# Shaping a nanobody against a sulfate-transporting ATPase

The target is a sulfate-transporting ATPase from Halobacteria, or possibly one domain of it: MRIEATDVRKTYGDVTALDGLSLSIPSGSTFGIIGTNGAGKSTLFRLLVGHDRPDAGTVSVGGVDVTEDGRQVRECVGYLPEHVGFPDGLTGREVLGVHRAIRGLPRDGRTAEAIERVGLTAAEADRRVSGYSNGMCRRLGLATVLLPDPDVLILDEPTAGLDPRGVDEFHAIVEGIATETDATVVFCSHVLGEVERLWDRAAVLHARRVRASGPVDELAAAETEGAAEPDGDEAGETGRDGLRAAFREAVGDDAARRSTADREEVAP

The starting binder is a 116-residue nanobody: QLQLVESGGGLVQAGGSLRLSCTASGSVNMFGWFRQGPGKEREFVAVISTRLGNAYYVDSVKGRFTISRDNAKNTLYLQMNSLKSEDTAVYYCAALKNIVVFQDYWGKGTRVTVSS

Here is the predicted structure of the unmutated complex.
Amino acid sequence: MRIEATDVRKTYGDVTALDGLSLSIPSGSTFGIIGTNGAGKSTLFRLLVGHDRPDAGTVSVGGVDVTEDGRQVRECVGYLPEHVGFPDGLTGREVLGVHRAIRGLPRDGRTAEAIERVGLTAAEADRRVSGYSNGMCRRLGLATVLLPDPDVLILDEPTAGLDPRGVDEFHAIVEGIATETDATVVFCSHVLGEVERLWDRAAVLHARRVRASGPVDELAAAETEGAAEPDGDEAGETGRDGLRAAFREAVGDDAARRSTADREEVAP
Amino acid sequence: QLQLVESGGGLVQAGGSLRLSCTASGSVNMFGWFRQGPGKEREFVAVISTRLGNAYYVDSVKGRFTISRDNAKNTLYLQMNSLKSEDTAVYYCAALKNIVVFQDYWGKGTRVTVSS
């Protein structure tokens, strides 16, 4: 499904969370959103899943305006938040059973399929989640999001707090989903190395707006053309360094200049 | 801070019935019941979505226990029928903030004792 945001504004009390944001995410793409905390990412995701309404502008998923039918949008969108947790005394399989049943999804083998897709064994799924590693908890969280077979998958800082092995394992699972399905995958991170490995296209979100957007290779090339002409070729480093430089340029020292009013966002 | 208050526990004969209540100090998206038997770990019993009314039960209580809610009163109920000695436990109410990320709020518990 395609995602379109046009001149989106959102304010909570006297705090501006989005200030004229426009974004286009192609259907079936792997799309990265790069931004610091307080840049408007959480607000954008709440609008994309239909949990909130823009004050101005429009947001659509698969041609459906989120303000007209937020429930229809939520049926097509899977959202994995940064912090994932599960009640004491549940097994991984029971977590999936709860999520399936509460959403009214049929008992058609989807739980077993979700377990397999996130690389949990049947034995691991039958263990209590209190014994899971952070990486296993994150993969179980992804499995819950996959249960409805979503057309859009939104991953909010999904590797935060994982060790390098857990990061690599999670990336491999996401890469498998992106290659094996027609799902649109949106991956939010402030870690630029993750952006360049997985993403076809990216946007830099800063100060409540999109500051740069496009194919990752073109973002890297535009940065290189704007710099002093070097004599050597650094094609691999140029691509990664270019996107990093674009991010730094977009976000600068604004974090050091933020006031209390600018850094606060309303969370659900 | 969200607060949960359980009530309705007590002593009951096997085969009997008991109704537990849990009142929340504010709005809650999902409620659940958990229990901890003597010398055991806390285990899941039932959960309900307050918006959709869909419920899920552990197999050992299906057909005997019914979870329900009164959204106007922010109150969760557990109707327990055909009670067995194995149902003897401290029953805890829990509030679940959203479908993917649980931010657990727990009551202090109410004791249910099923005598033979």

The site includes a target loop, P81 to L90, and a neighbouring helix bearing V98, H99, A101 and I102. Binder residues 99 to 102 lie mainly along that loop, while binder V47, S49, N54 and Y56 face the helix. Numbering is sequential along each chain and follows no antibody scheme.

All structures and outcomes here come from computational prediction, with nothing measured at the bench. Each mutant is built on and compared with the working design, the best so far.

## The helix and its neighbouring loop

Q: Is the N54→S mutant expected to keep, gain or lose binding?

A: It is likely to keep it. Asparagine rests against target I102 and hydrogen-bonds to its backbone; serine bonds to the backbone of target A101 instead. Binder F44 also gains a backbone bond to target G89. With no net advantage, N54 stays.

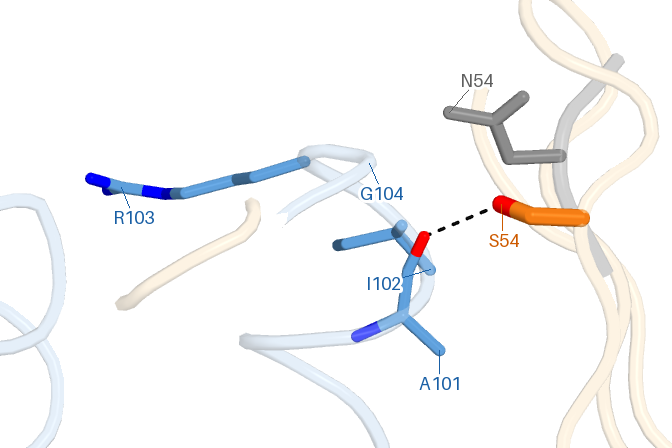
N54→S near target A101, I102 and R103, with the old side chain gray, the new one orange and target residues blue. The close-ups each come from a single predicted structure, whose polar contacts are dashed; the description keeps to bonds found in a majority of the models.

Q: Do S49→A, Y56→R and F102→V impair binding?

A: Yes, predicted binding is impaired. The original residues touch both helix and loop, and the mutant cannot be placed reliably. Losing two aromatic rings may matter, but no single substitution can be blamed.

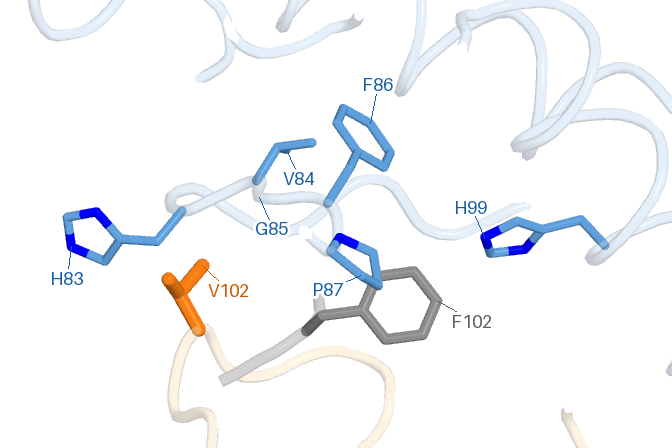
F102→V overlaid on the earlier pose, near target G85, F86 and P87.

Q: Will K97→S, I99→T and V101→N let the binder engage more strongly?

A: No, about as strongly, by prediction. Binder position 97 has no lasting contact either way. T99 only grazes target H99, where isoleucine packs and makes a backbone hydrogen bond, and N101 exchanges packing on target P81, H83 and V84 for glancing contacts. The contacts do not explain why this costs so little. The set is not kept.

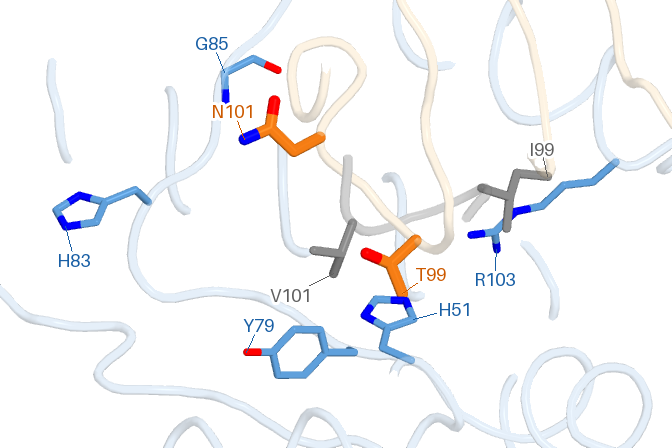
I99→T and V101→N near target H83 and G85, with the old binder overlaid on the new pose.

Q: Does L96→K bind more tightly or more loosely than the working design?

A: Neither; it is predicted to bind about as well. Lysine gives up leucine's contact with target P87. Elsewhere, binder N98 reaches target H51 while binder V100 leaves target P81, among other shifts that may cancel out. L96 stays.

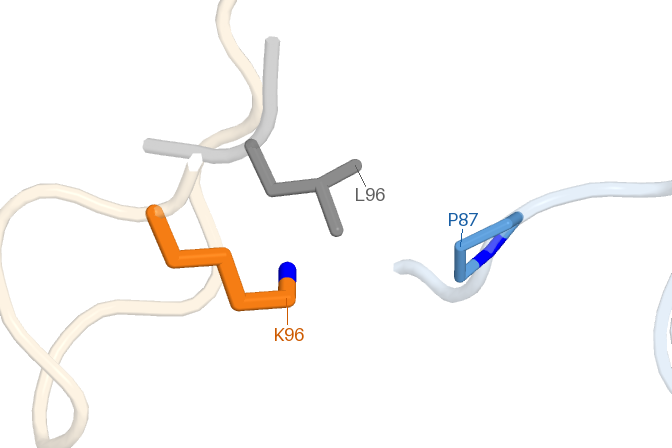
L96→K beside target P87.

Q: Do Y56→T and V101→L strengthen binding?

A: No, modelled binding gets weaker, and no dependable complex emerges. Threonine may be too short to cover target G97, V98 and A101 as tyrosine does, though the accompanying leucine could also contribute.

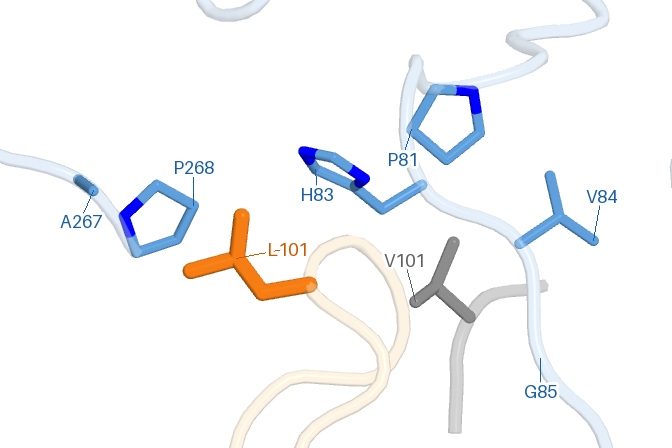
V101→L overlaid on the earlier pose, near target P81, H83 and V84.

## Around target G85 and F86

Q: Should we expect F102→L to keep, gain or lose binding?

A: It is likely to gain. Leucine still lies against target G85 and F86, although phenylalanine's backbone bond to G85 and contact with P87 disappear. Binder V100 now reaches target F86, suggesting that a smaller hydrophobic side chain lets the binder's loop settle better. This becomes the working design.

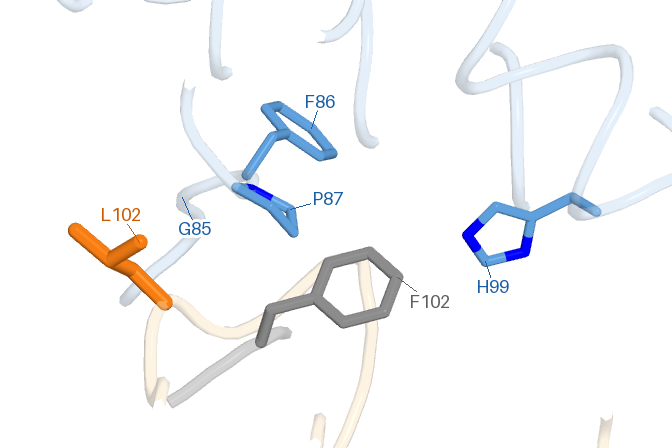
F102→L among target G85, F86, P87 and H99.

Q: Is binding impaired by I99→S, V101→N and L102→G?

A: Yes, severely, according to the prediction. In the working design, binder I99 nestles among target P87, L90, V98 and H99, while binder L102 covers target G85 and F86. The mutant has no trustworthy placement, plausibly because so much hydrophobic surface goes at once.

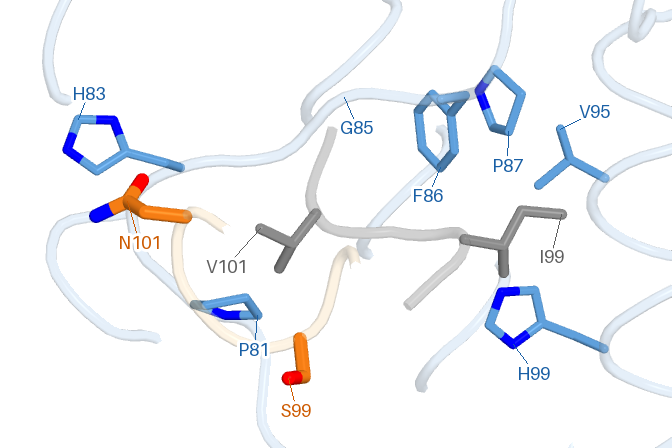
I99→S and V101→N overlaid on the earlier pose, near target G85, P87 and H99.

Q: Will I99→S alone let the binder engage more strongly?

A: No, it is expected to engage less strongly, and its position is uncertain. Small, unbranched serine probably replaces isoleucine's packing poorly. The loss is milder than the triple mutant's, so the other two substitutions together appear to add harm.

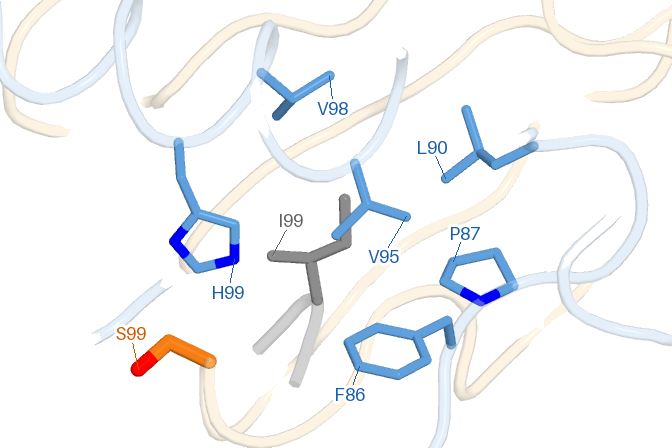
I99→S overlaid on the earlier pose, near target P87, L90, V98 and H99.

## The helix face and its flanks

Q: Does Y56→H make binding tighter or looser?

A: Far looser, as computed, with no reliable bound arrangement. This isolates the tyrosine lying across target G97, V98 and A101. Their small or absent side chains offer a shallow nonpolar patch, which probably suits a broad ring better than the smaller, more polar histidine.

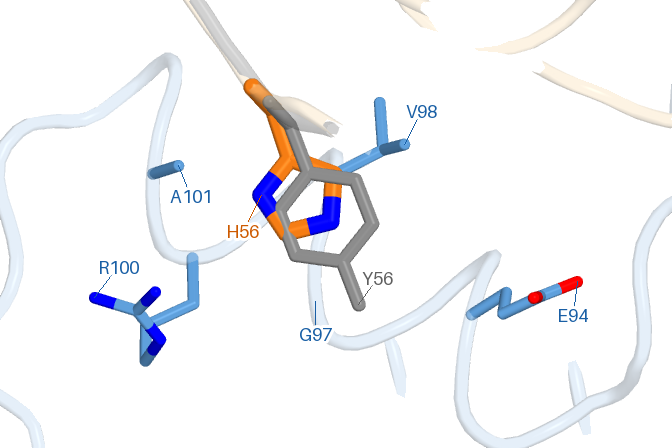
Y56→H beside target G97, V98 and A101.

Q: Do R51→W, I99→A and V100→L strengthen binding?

A: No, predicted binding weakens. The set removes a positive charge near target R71, but also trims binder I99 and enlarges binder V100, which fits against target P81, V84 and F86. The new contacts are uncertain, and these effects cannot be separated.

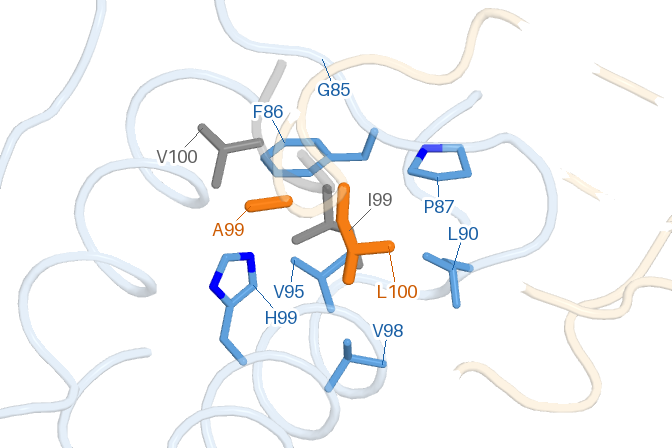
V100→L and I99→A overlaid on the earlier pose, near target F86, P87 and H99.

Q: Is S49→I likely to keep, gain or lose binding?

A: It is predicted to lose a great deal. Serine sits against target I102, whereas the mutant finds no convincing fit. A nonpolar side chain that branches close to the backbone may be awkward here, even opposite a hydrophobic partner.

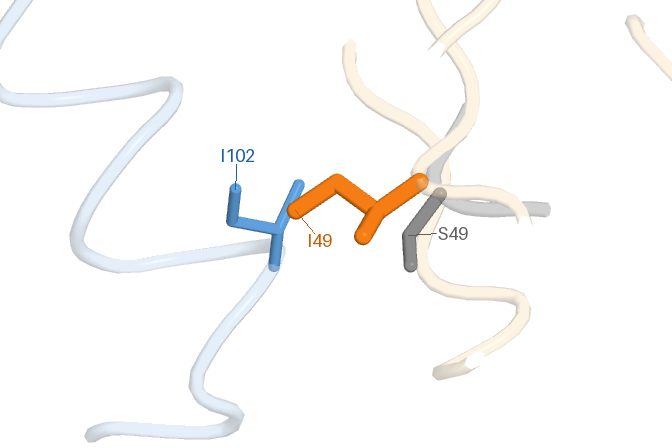
S49→I overlaid on the earlier pose, beside target I102.

Q: Do S49→N, I99→T and D104→A impair binding?

A: No, they improve predicted binding. Binder N49 keeps the contact with target I102 and adds a hydrogen bond to its backbone. Binder A104 packs against target P87, which aspartate only brushes. Threonine surrenders most of isoleucine's contacts and binder V100 leaves target V84 and F86, but binder L102 reaches target H99. The gains seem to outweigh the losses, and all three substitutions carry forward with shared credit.

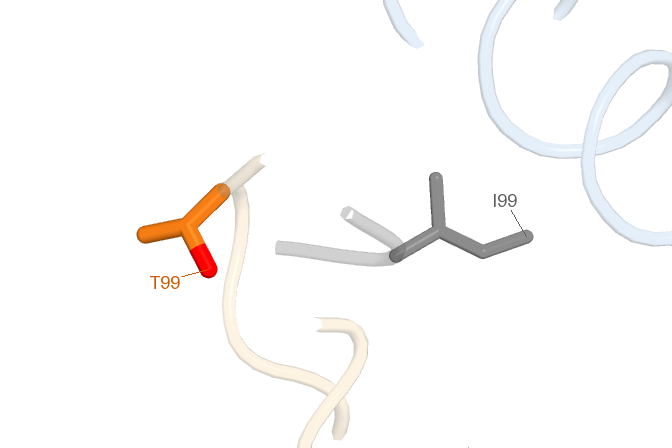
I99→T with the old binder overlaid on the new pose and no target residue near enough to draw.

## From the loop backbone to target I102

Q: Will V101→N now let the binder engage more strongly?

A: Yes, more strongly in the model. Asparagine preserves valine's contacts with target V84 and G85, and its amide hydrogen-bonds to the G85 backbone. Binder L102 also gains target V95. Earlier mutants containing V101→N show no gain, so its value may depend on its neighbours. It joins the working design.

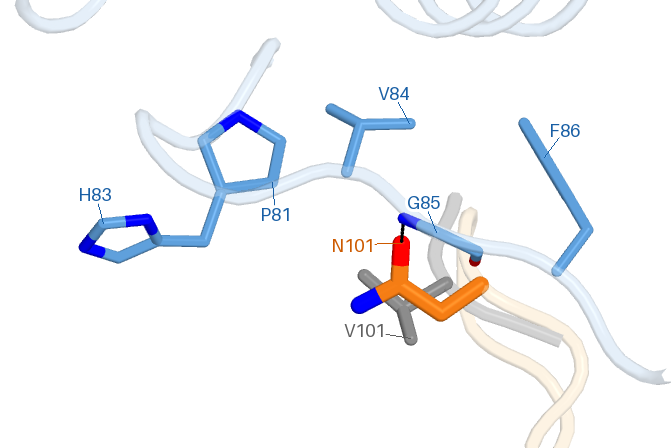
V101→N beside target H83, V84 and G85.

Q: Does A104→M bind more tightly or more loosely than the working design?

A: Much more loosely, by prediction, and without a credible docking. Alanine already meets target P87, so the long methionine side chain may simply lack room.

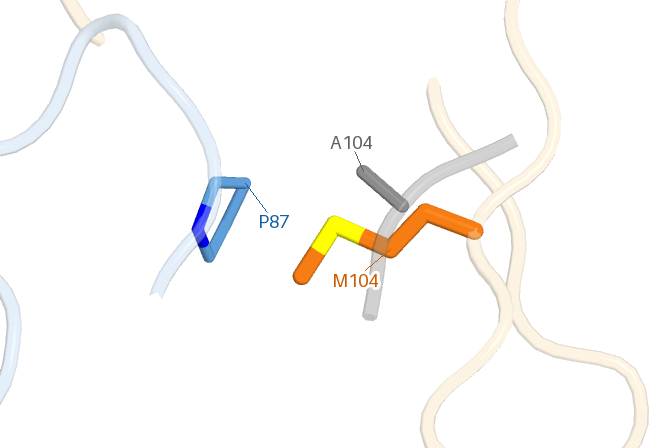
A104→M overlaid on the earlier pose, beside target P87.

Q: Do V47→A and N49→Q strengthen binding?

A: Yes, computed binding strengthens. Alanine still touches target V98. Glutamine stays against target I102 but loses the bond to its backbone, while binder N54 switches its own bond from target A101 to I102. Shrinking one side chain may accommodate lengthening the other, though neither is tested alone. Both are kept.

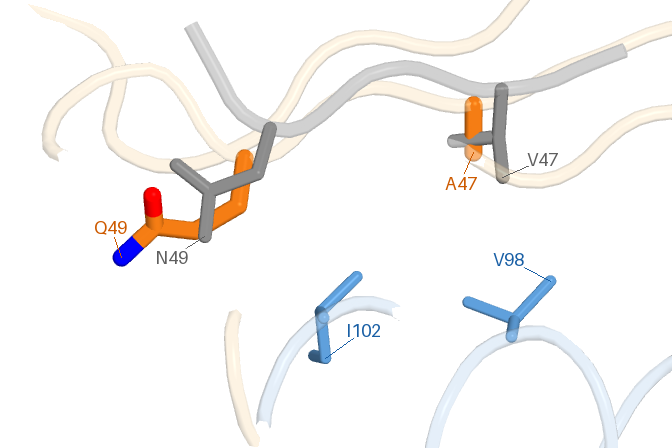
N49→Q and V47→A beside target V98 and I102.

## The whole interface

The best design carries V47→A, S49→Q, I99→T, V101→N, F102→L and D104→A, and is predicted to bind far better than the start, in a confidently modelled complex.

Its sequence is: QLQLVESGGGLVQAGGSLRLSCTASGSVNMFGWFRQGPGKEREFVAAIQTRLGNAYYVDSVKGRFTISRDNAKNTLYLQMNSLKSEDTAVYYCAALKNTVNLQAYWGKGTRVTVSS

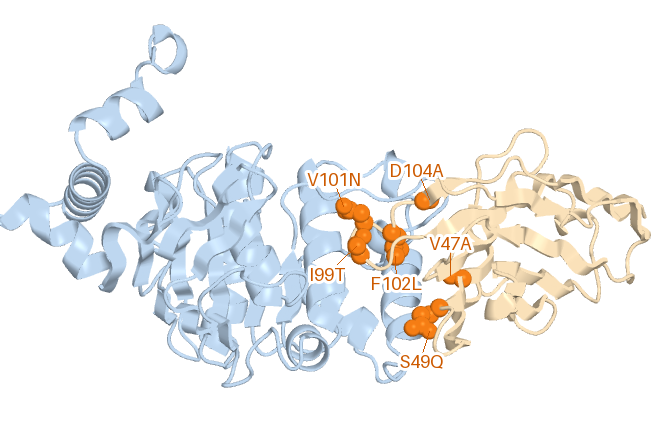
The final complex, with the target pale blue, the binder pale orange and side chains that differ from the start as orange spheres.

Along the target helix, the predictions favor tyrosine at binder position 56 and polar amides at 49 and 54, beside target I102. Binder F44 covers target L90, E94 and V98, and binder E41 forms a salt bridge with target R128, although neither is varied.

Along the target loop, they favor medium-sized hydrophobic residues, binder V100 and L102, with N101 bonding to the target backbone. Small alanines at binder positions 47 and 104, each introduced alongside other substitutions, suit target V98 and P87.

They disfavor histidine at binder position 56, isoleucine at 49, methionine at 104 and serine at 99, although threonine at 99 is accommodated in combination. Overall, the modelled site rewards well-fitted packing and hydrogen bonds to its backbone more than added hydrophobic bulk.